An arginine on one of the target's helices is the landmark of this site, with a mixed patch of hydrophobic and charged side chains nearby. The target is UPF0235 protein COT27_02950 from the Patescibacteria group (possibly just one domain of it), and the binder is a nanobody.

Target sequence: MTINVKVKTKARENKIKKISANEYSIKTTAVPEKGKANKAIIKILAEELGVAKSRMRIVNGEKSRNKVMEIV

Starting nanobody: QVQLQESGGGLVQAGGSLRLSCAASGITFNNLVAAWYRQTPGKQRERIAIIMRGGNQFYVDSVKGRFTISRDDAKNTMYLQMNSLIPEDTAVYYCNLARREGDSAEDFWGRGTQVTVSS

Here is the predicted structure of the unmutated complex.
């Protein structure tokens, strides 16, 4: 099962919003370099859903603002 | 000692409905992620529905609109309402709880309950 995430990096704050059942919007203060934004996105989404970070991965769009996430 | 016990399985005609229950002991559902899995012979166990501690629910496409996962934290019980059953839903159904431990999780499993859907 997968979740679509639209990402904005270098935001003023970390913020997450549910758009639909399988779609979230995430703002992060993290920069888009060296996987920092991706690590922050995993942390933010995992905390929102109440899952362990080890159960969350990016399966598409690792370098894109439109990511596909999987709960493993 | 943690134990999960499924009930409500059985034989049902296609188009029918069943409600599975999963009662927990030795662990409480609050703050846990709960899921239903199913397995047919020769295949890997498949997660078909998941409910987060905040109430968000996710389903695989094959059961969307037909199955509903729910939880009753006061009764320490999780449910799977299965409607519009088809023979392809025939499987052993397992309940699962995942407890967060740092960045990872510990899984607890029930013994399973058989669901058989006849045409």
């Amino acid at each position: 099962m997968t979740i679509n995430v639209k990402v904005k990096t270098k935001a003023r704050e970390n913020k997450i919003k549910k758009i639909s059942a399988n779609e979230y919007s995430i703002k992060t203060t993290a920069v888009p370099e060296k996987g920092k934004a991706n690590k922050a996105i995993i942390k933010i989404l995992a905390e929102e859903l109440g899952v362990a970070k080890s159960r969350m991965r990016i399966v598409n769009g690792e370098k894109s603002r439109n990511k596909v996430m999987e709960i493993v | 000692q943690v134990q999960l016990q499924e009930s409500g399985g059985g034989l049902v005609q296609a188009g029918g409905s069943l409600r599975l229950s999963c009662a927990a002991s030795g662990i409480t559902f609050n703050n846990l992620v709960a899921a239903w899995y199913r397995q047919t012979p020769g295949k890997q166990r498949e997660r078909i529905a998941i409910i987060m501690r905040g109430g968000n629910q996710f389903y695989v496409d094959s059961v969307k609109g037909r199955f509903t996962i729910s939880r009753d934290d006061a009764k320490n019980t999780m449910y799977l309402q299965m409607n519009s059953l088809i023979p392809e839903d025939t499987a052993v159904y397992y309940c699962n709880l995942a407890r967060r431990e740092g960045d990872s999780a510990e899984d607890f499993w029930g013994r399973g309950t058989q669901v058989t859907v006849s045409s």

Every structure and binding change here is a computational prediction, not an observation. Residues are numbered sequentially along each chain, not by an antibody scheme. Each step makes one substitution in the nanobody and is compared with the baseline, meaning the best design so far.

D107Q, in CDR3, lowers predicted affinity from the baseline. The binder's D107 forms a salt bridge with that landmark arginine, R55, and the variant has no reliable pose. Glutamine is neutral and longer, so losing the charge pair is a plausible cause. D107 stays.

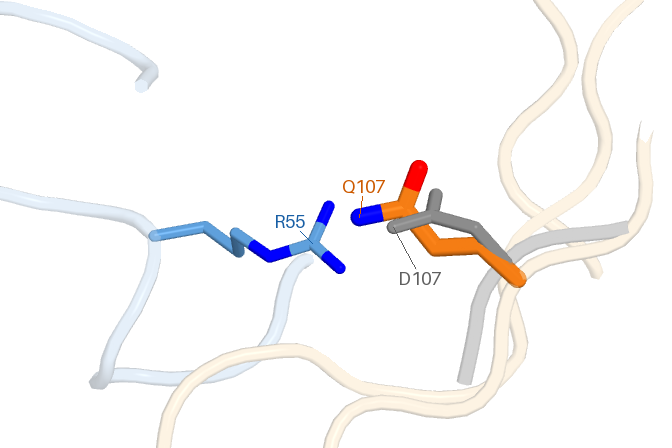
D107Q near target R55, overlaid on the baseline pose, with the old side chain gray, the new one orange and target residues blue. In every panel, a dashed line is a polar contact in that particular model; the description keeps to bonds found in a majority of the models.

Y59D, in CDR2, is predicted to bind worse than the baseline. Y59 only grazes the target's M1, and the aspartate version can't be placed with confidence. So faint a contact doesn't explain the drop; perhaps the ring supports the nanobody's own structure.

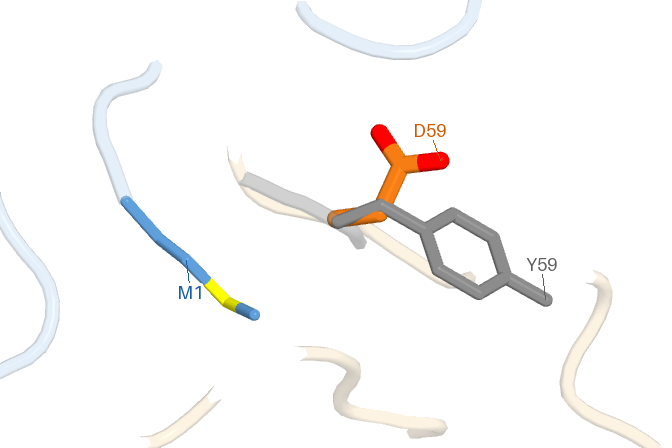
Y59D beside target M1.

With R100S, in CDR3, modelled recognition of the target is poorer. R100 pairs with the target's E47 and lies against its V51 and A52, using both its charged tip and its long stem. Serine has neither the charge nor the reach, which may be why no dependable pose emerges.

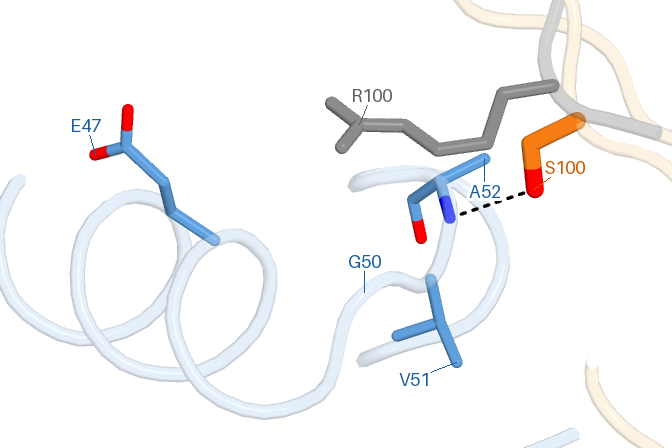
R100S with target E47, G50, V51 and A52.

After M52H, in CDR2, the complex is expected to form less readily. M52 nestles among the target's L49, V51 and I71, while the variant's placement is uncertain. A flexible, greasy methionine probably suits that hydrophobic patch better than a rigid, polar ring does.

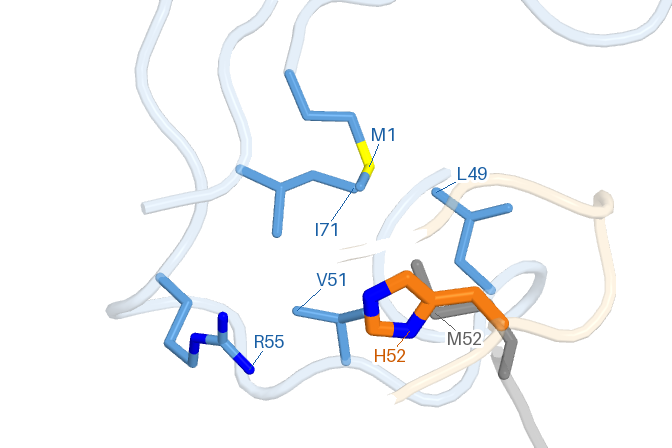
M52H among target residues including L49, V51 and I71.

Binding-wise, D107E comes out impaired in the prediction, and its pose is unresolved. Glutamate keeps the charge that pairs D107 with the target's R55 but adds a methylene. Since glutamine also loses, the pairing seems to depend on aspartate's shorter reach. The starting design remains the baseline.

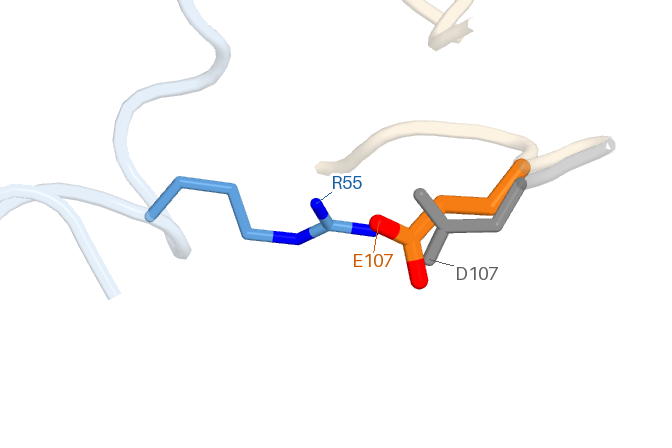
D107E near target R55, overlaid on the baseline pose.

N56Y, in CDR2, raises predicted affinity over the baseline. N56 hydrogen-bonds to the target's K18 and Y24. Tyrosine instead rests against both, extends to the target's E48 and L49, and hydrogen-bonds to E48. The likely benefit is a ring that covers more surface while keeping a polar tip.

Elsewhere, the binder's R53 gains a backbone hydrogen bond with target L49, its R100 picks up target G50, and its F58 loses touch with target I71. N56Y joins the baseline.

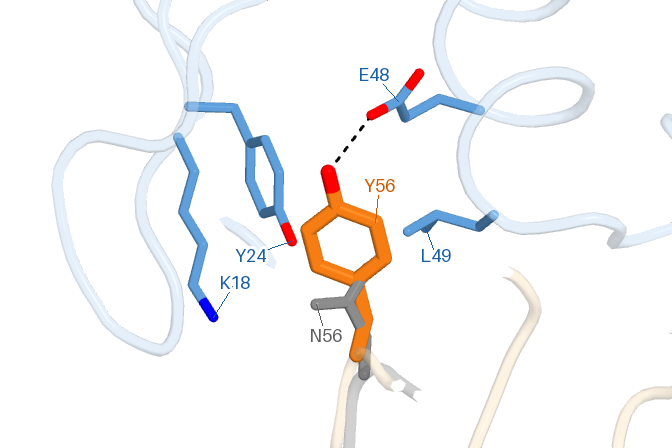
N56Y with target K18, Y24, E48 and L49.

A105G, in CDR3, is judged a far worse binder by the model. A105 hydrogen-bonds to the target's R55 through its backbone, and the variant has no trustworthy pose. Glycine has the same backbone atoms, so my guess is that its extra flexibility unsettles the loop.

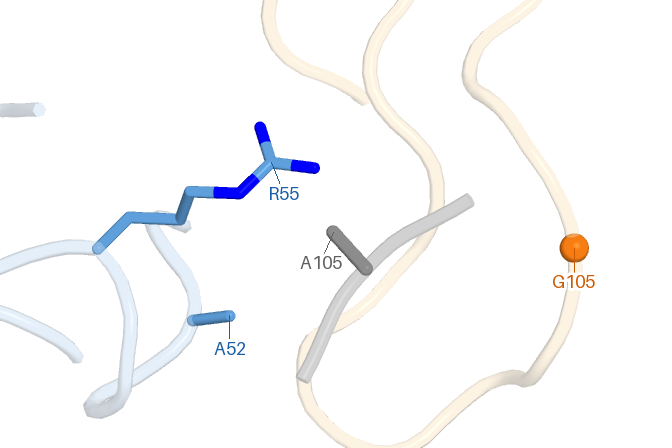
A105G near target A52 and R55, overlaid on the baseline pose.

In the R100D variant, predicted recognition is far poorer, with no clear binding position. R100 bridges to the target's E47 and covers its G50, V51 and A52. Aspartate, like serine, is too short for that job, and it presumably adds repulsion from E47.

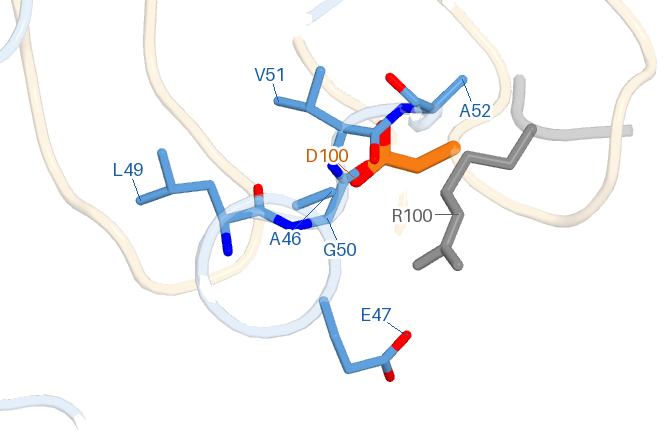
R100D near target E47, G50, V51 and A52, overlaid on the baseline pose.

With F58T, in CDR2, the modelled complex forms far less readily. F58 sits against the target's M1, I3, N22 and Y24, and the threonine version doesn't settle convincingly. A small, partly polar side chain probably leaves the hydrophobic part of that surface poorly covered.

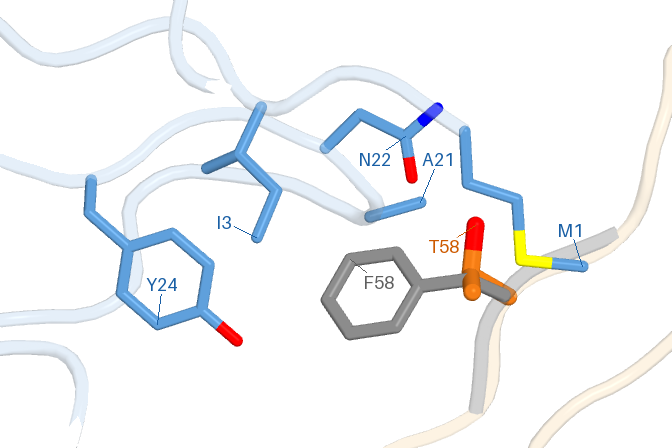
F58T near target M1, I3, N22 and Y24, overlaid on the baseline pose.

D107E, now tried with Y56 in place, again impairs predicted binding. The aspartate's salt bridge with target R55 gives way to an uncertain pose, so the preference for the shorter acid holds in both backgrounds.

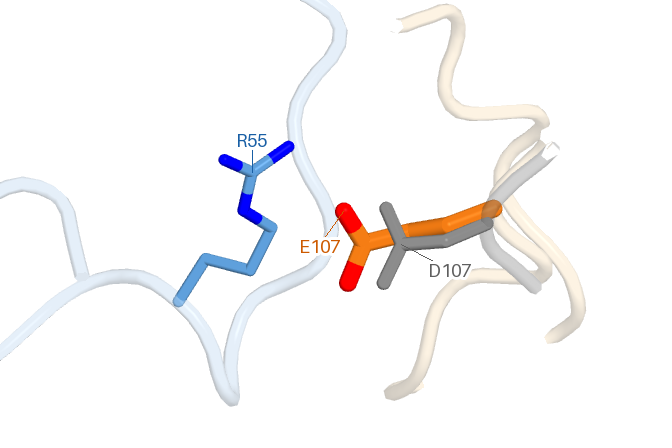
D107E beside target R55.

Y59R brings a large decline in computed affinity. The tyrosine just brushes target M1, and the arginine variant can't be positioned reliably. Both charges have now lost here, which hints at a need for a neutral or aromatic residue, though the contacts don't show why.

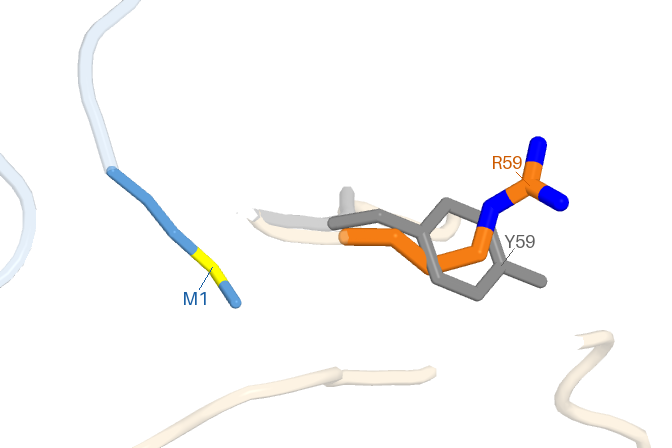
Y59R near target M1, overlaid on the baseline pose.

Set against the baseline, A105P is predicted to bind far worse, and its pose is in doubt. Proline removes the backbone NH and restricts the loop's shape, either of which could disrupt A105's hydrogen bond to target R55. The baseline still carries only N56Y.

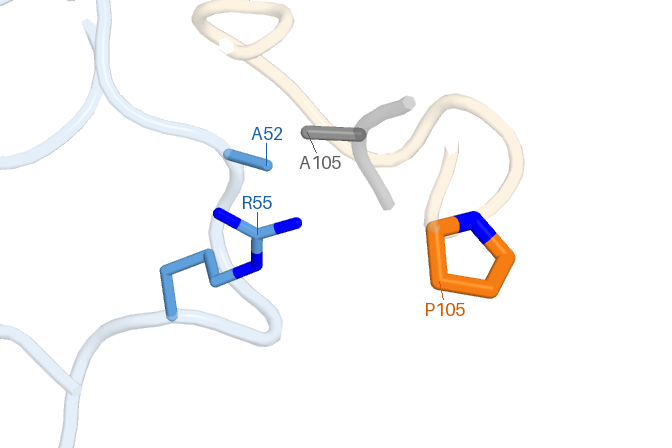
A105P near target A52 and R55, overlaid on the baseline pose.

With F58L, predicted recognition is far better. Leucine keeps phenylalanine's contacts with the target's M1, I3 and N22 and gives up the one with Y24. A lost contact doesn't by itself explain such a gain. Taken with threonine, it suggests the spot wants a medium-sized hydrophobic group, perhaps because the binder's Y56 now also leans on target Y24. F58L is carried forward.

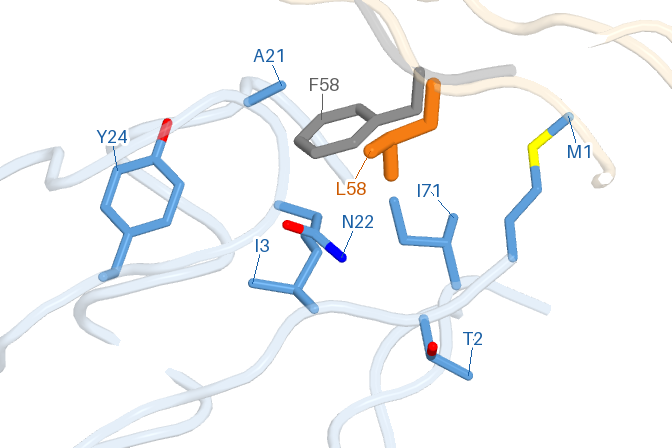
F58L among target residues including M1, I3, N22 and Y24.

After A98D, in CDR3, the complex is expected to form far less readily. A98 hardly touches the target's R55, whereas aspartate makes a salt bridge with it. Meanwhile, the binder's A105 loses its backbone hydrogen bond to that arginine. The new acid may disturb an arrangement already served by A105 and D107, so an extra salt bridge isn't automatically a gain.

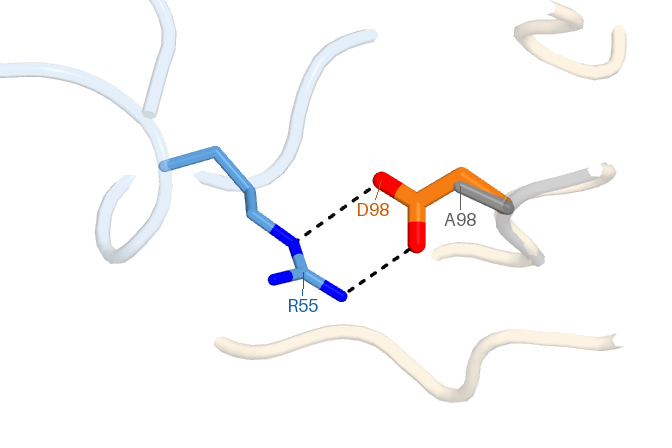
A98D beside target R55.

As for A105S, modelled binding is impaired. Alanine's backbone hydrogen bond to target R55 disappears, leaving serine in only glancing contact with the target's A52 and R55. Even an added hydroxyl seems enough to shift this stretch of loop.

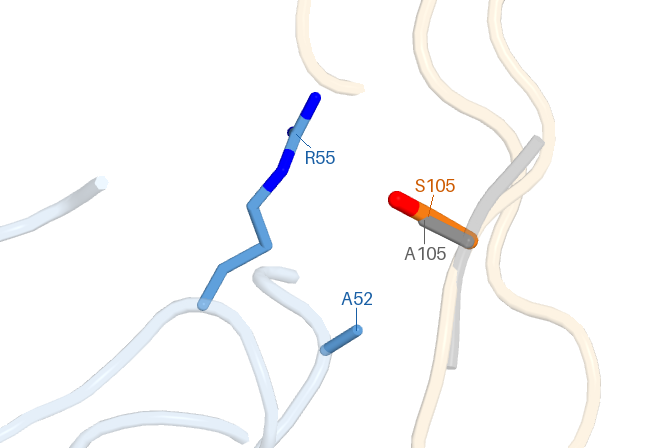
A105S with target A52 and R55.

A105V causes a steep fall in predicted affinity. Valine presses against target R55 in place of the backbone hydrogen bond. The binder's D103 also loses its backbone hydrogen bond and packing with target K53, and its R100 comes off target G50. The branched side chain appears to dislodge more of CDR3 than its own position.

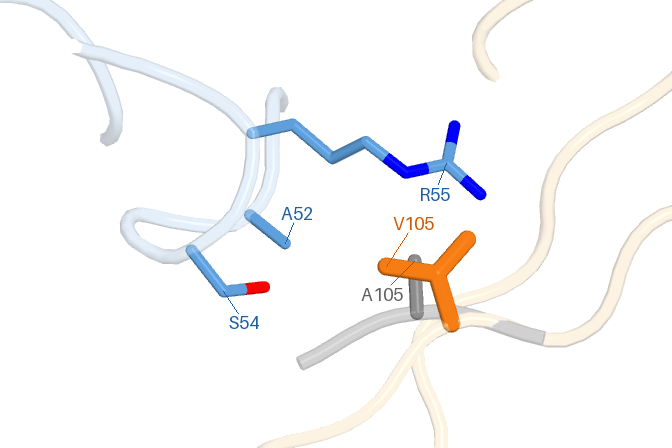
A105V with target A52, S54 and R55.

Y59W is judged about equivalent to the baseline in predicted binding. Tryptophan skims target M1 just as tyrosine does, and the binder's I50 gains a contact with target I71. This fits the idea that an aromatic ring is acceptable where a charge is not. With no clear gain, Y59 stays.

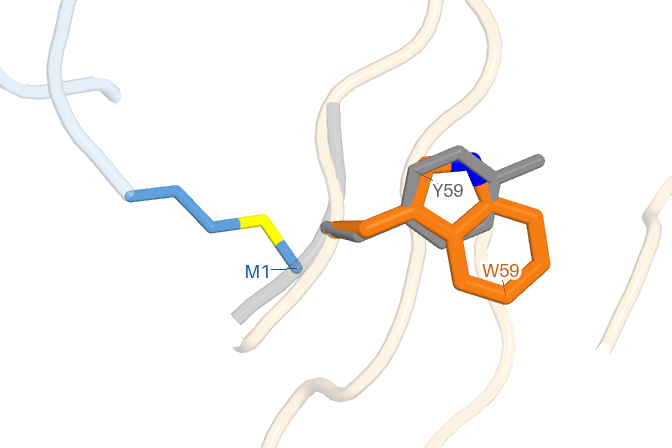
Y59W beside target M1.

In the A105I variant, computed recognition is far poorer. No credible pose replaces the one in which A105 hydrogen-bonds to target R55. Isoleucine is branched like valine and bulkier still, so crowding is the likely problem.

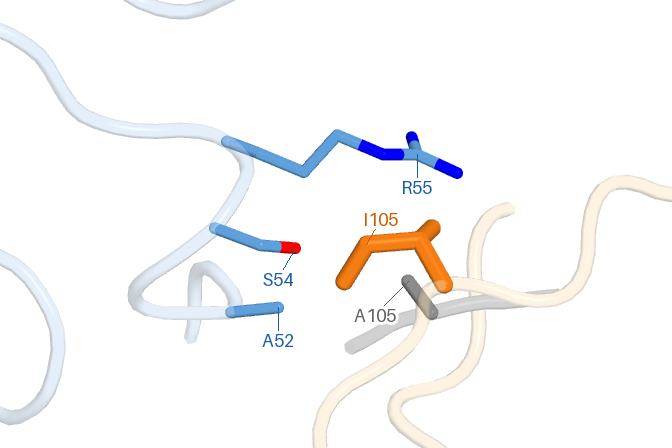
A105I near target A52, S54 and R55, overlaid on the baseline pose.

With G54R, in CDR2, the complex is predicted to form more readily. G54 has no consistent target contact. Arginine lies along the target's E48, forms a salt bridge with it and hydrogen-bonds to its backbone, while the binder's I50 gains contact with target I71. The benefit probably comes from reaching an acid that has no charged partner on the binder. G54R is kept.

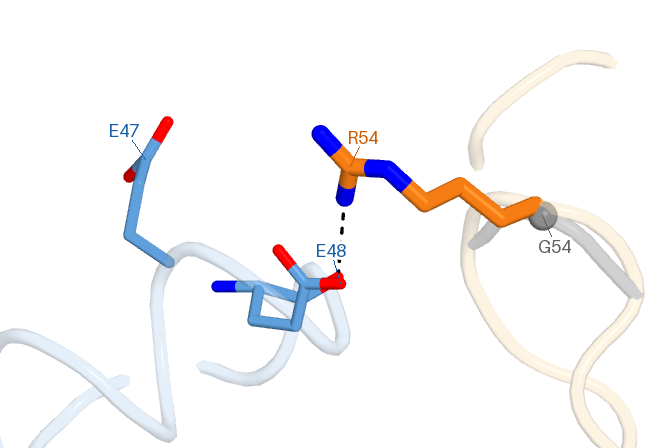
G54R with target E47 and E48.

The best design overall combines G54R, N56Y and F58L, all in CDR2. Its modelled interface is confident, and it is predicted to bind far better than the starting nanobody.

Final nanobody: QVQLQESGGGLVQAGGSLRLSCAASGITFNNLVAAWYRQTPGKQRERIAIIMRRGYQLYVDSVKGRFTISRDDAKNTMYLQMNSLIPEDTAVYYCNLARREGDSAEDFWGRGTQVTVSS

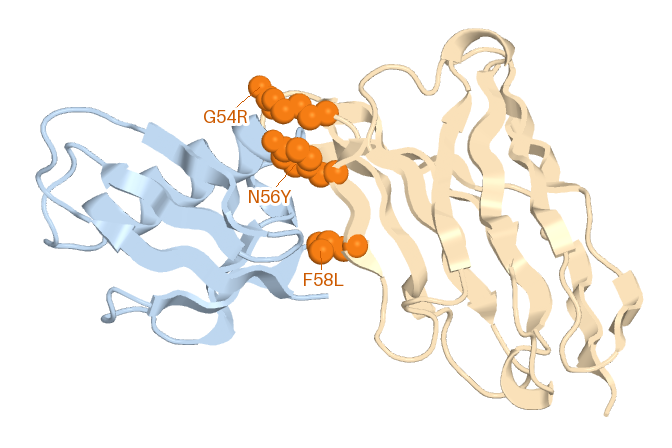
The final complex, with the target pale blue, the binder pale orange and the side chains that differ from the start as orange spheres.

For this target, the predictions favor hydrophobic cover from CDR2, bordered by well-placed charges. On the binder, that means flexible M52 against target L49, V51 and I71, medium-sized L58 against target M1, I3 and N22, and aromatic Y56 spanning target K18, Y24, E48 and L49. Polar replacements at 52 and 58 do poorly, and position 59 does best with an aromatic ring rather than a charge.

The target's acids favor long, positive partners: binder R100 for E47 and binder R54 for E48. The binder's R53 also pairs with E47 in the final model, and its D103 holds target K53 and S54, though neither position is varied here.

Around target R55, the predictions favor leaving the geometry alone. Keep the binder's short acid at 107 and its alanine at 105, where smaller, larger, polar and rigid replacements all lose, and avoid adding another acid at 98.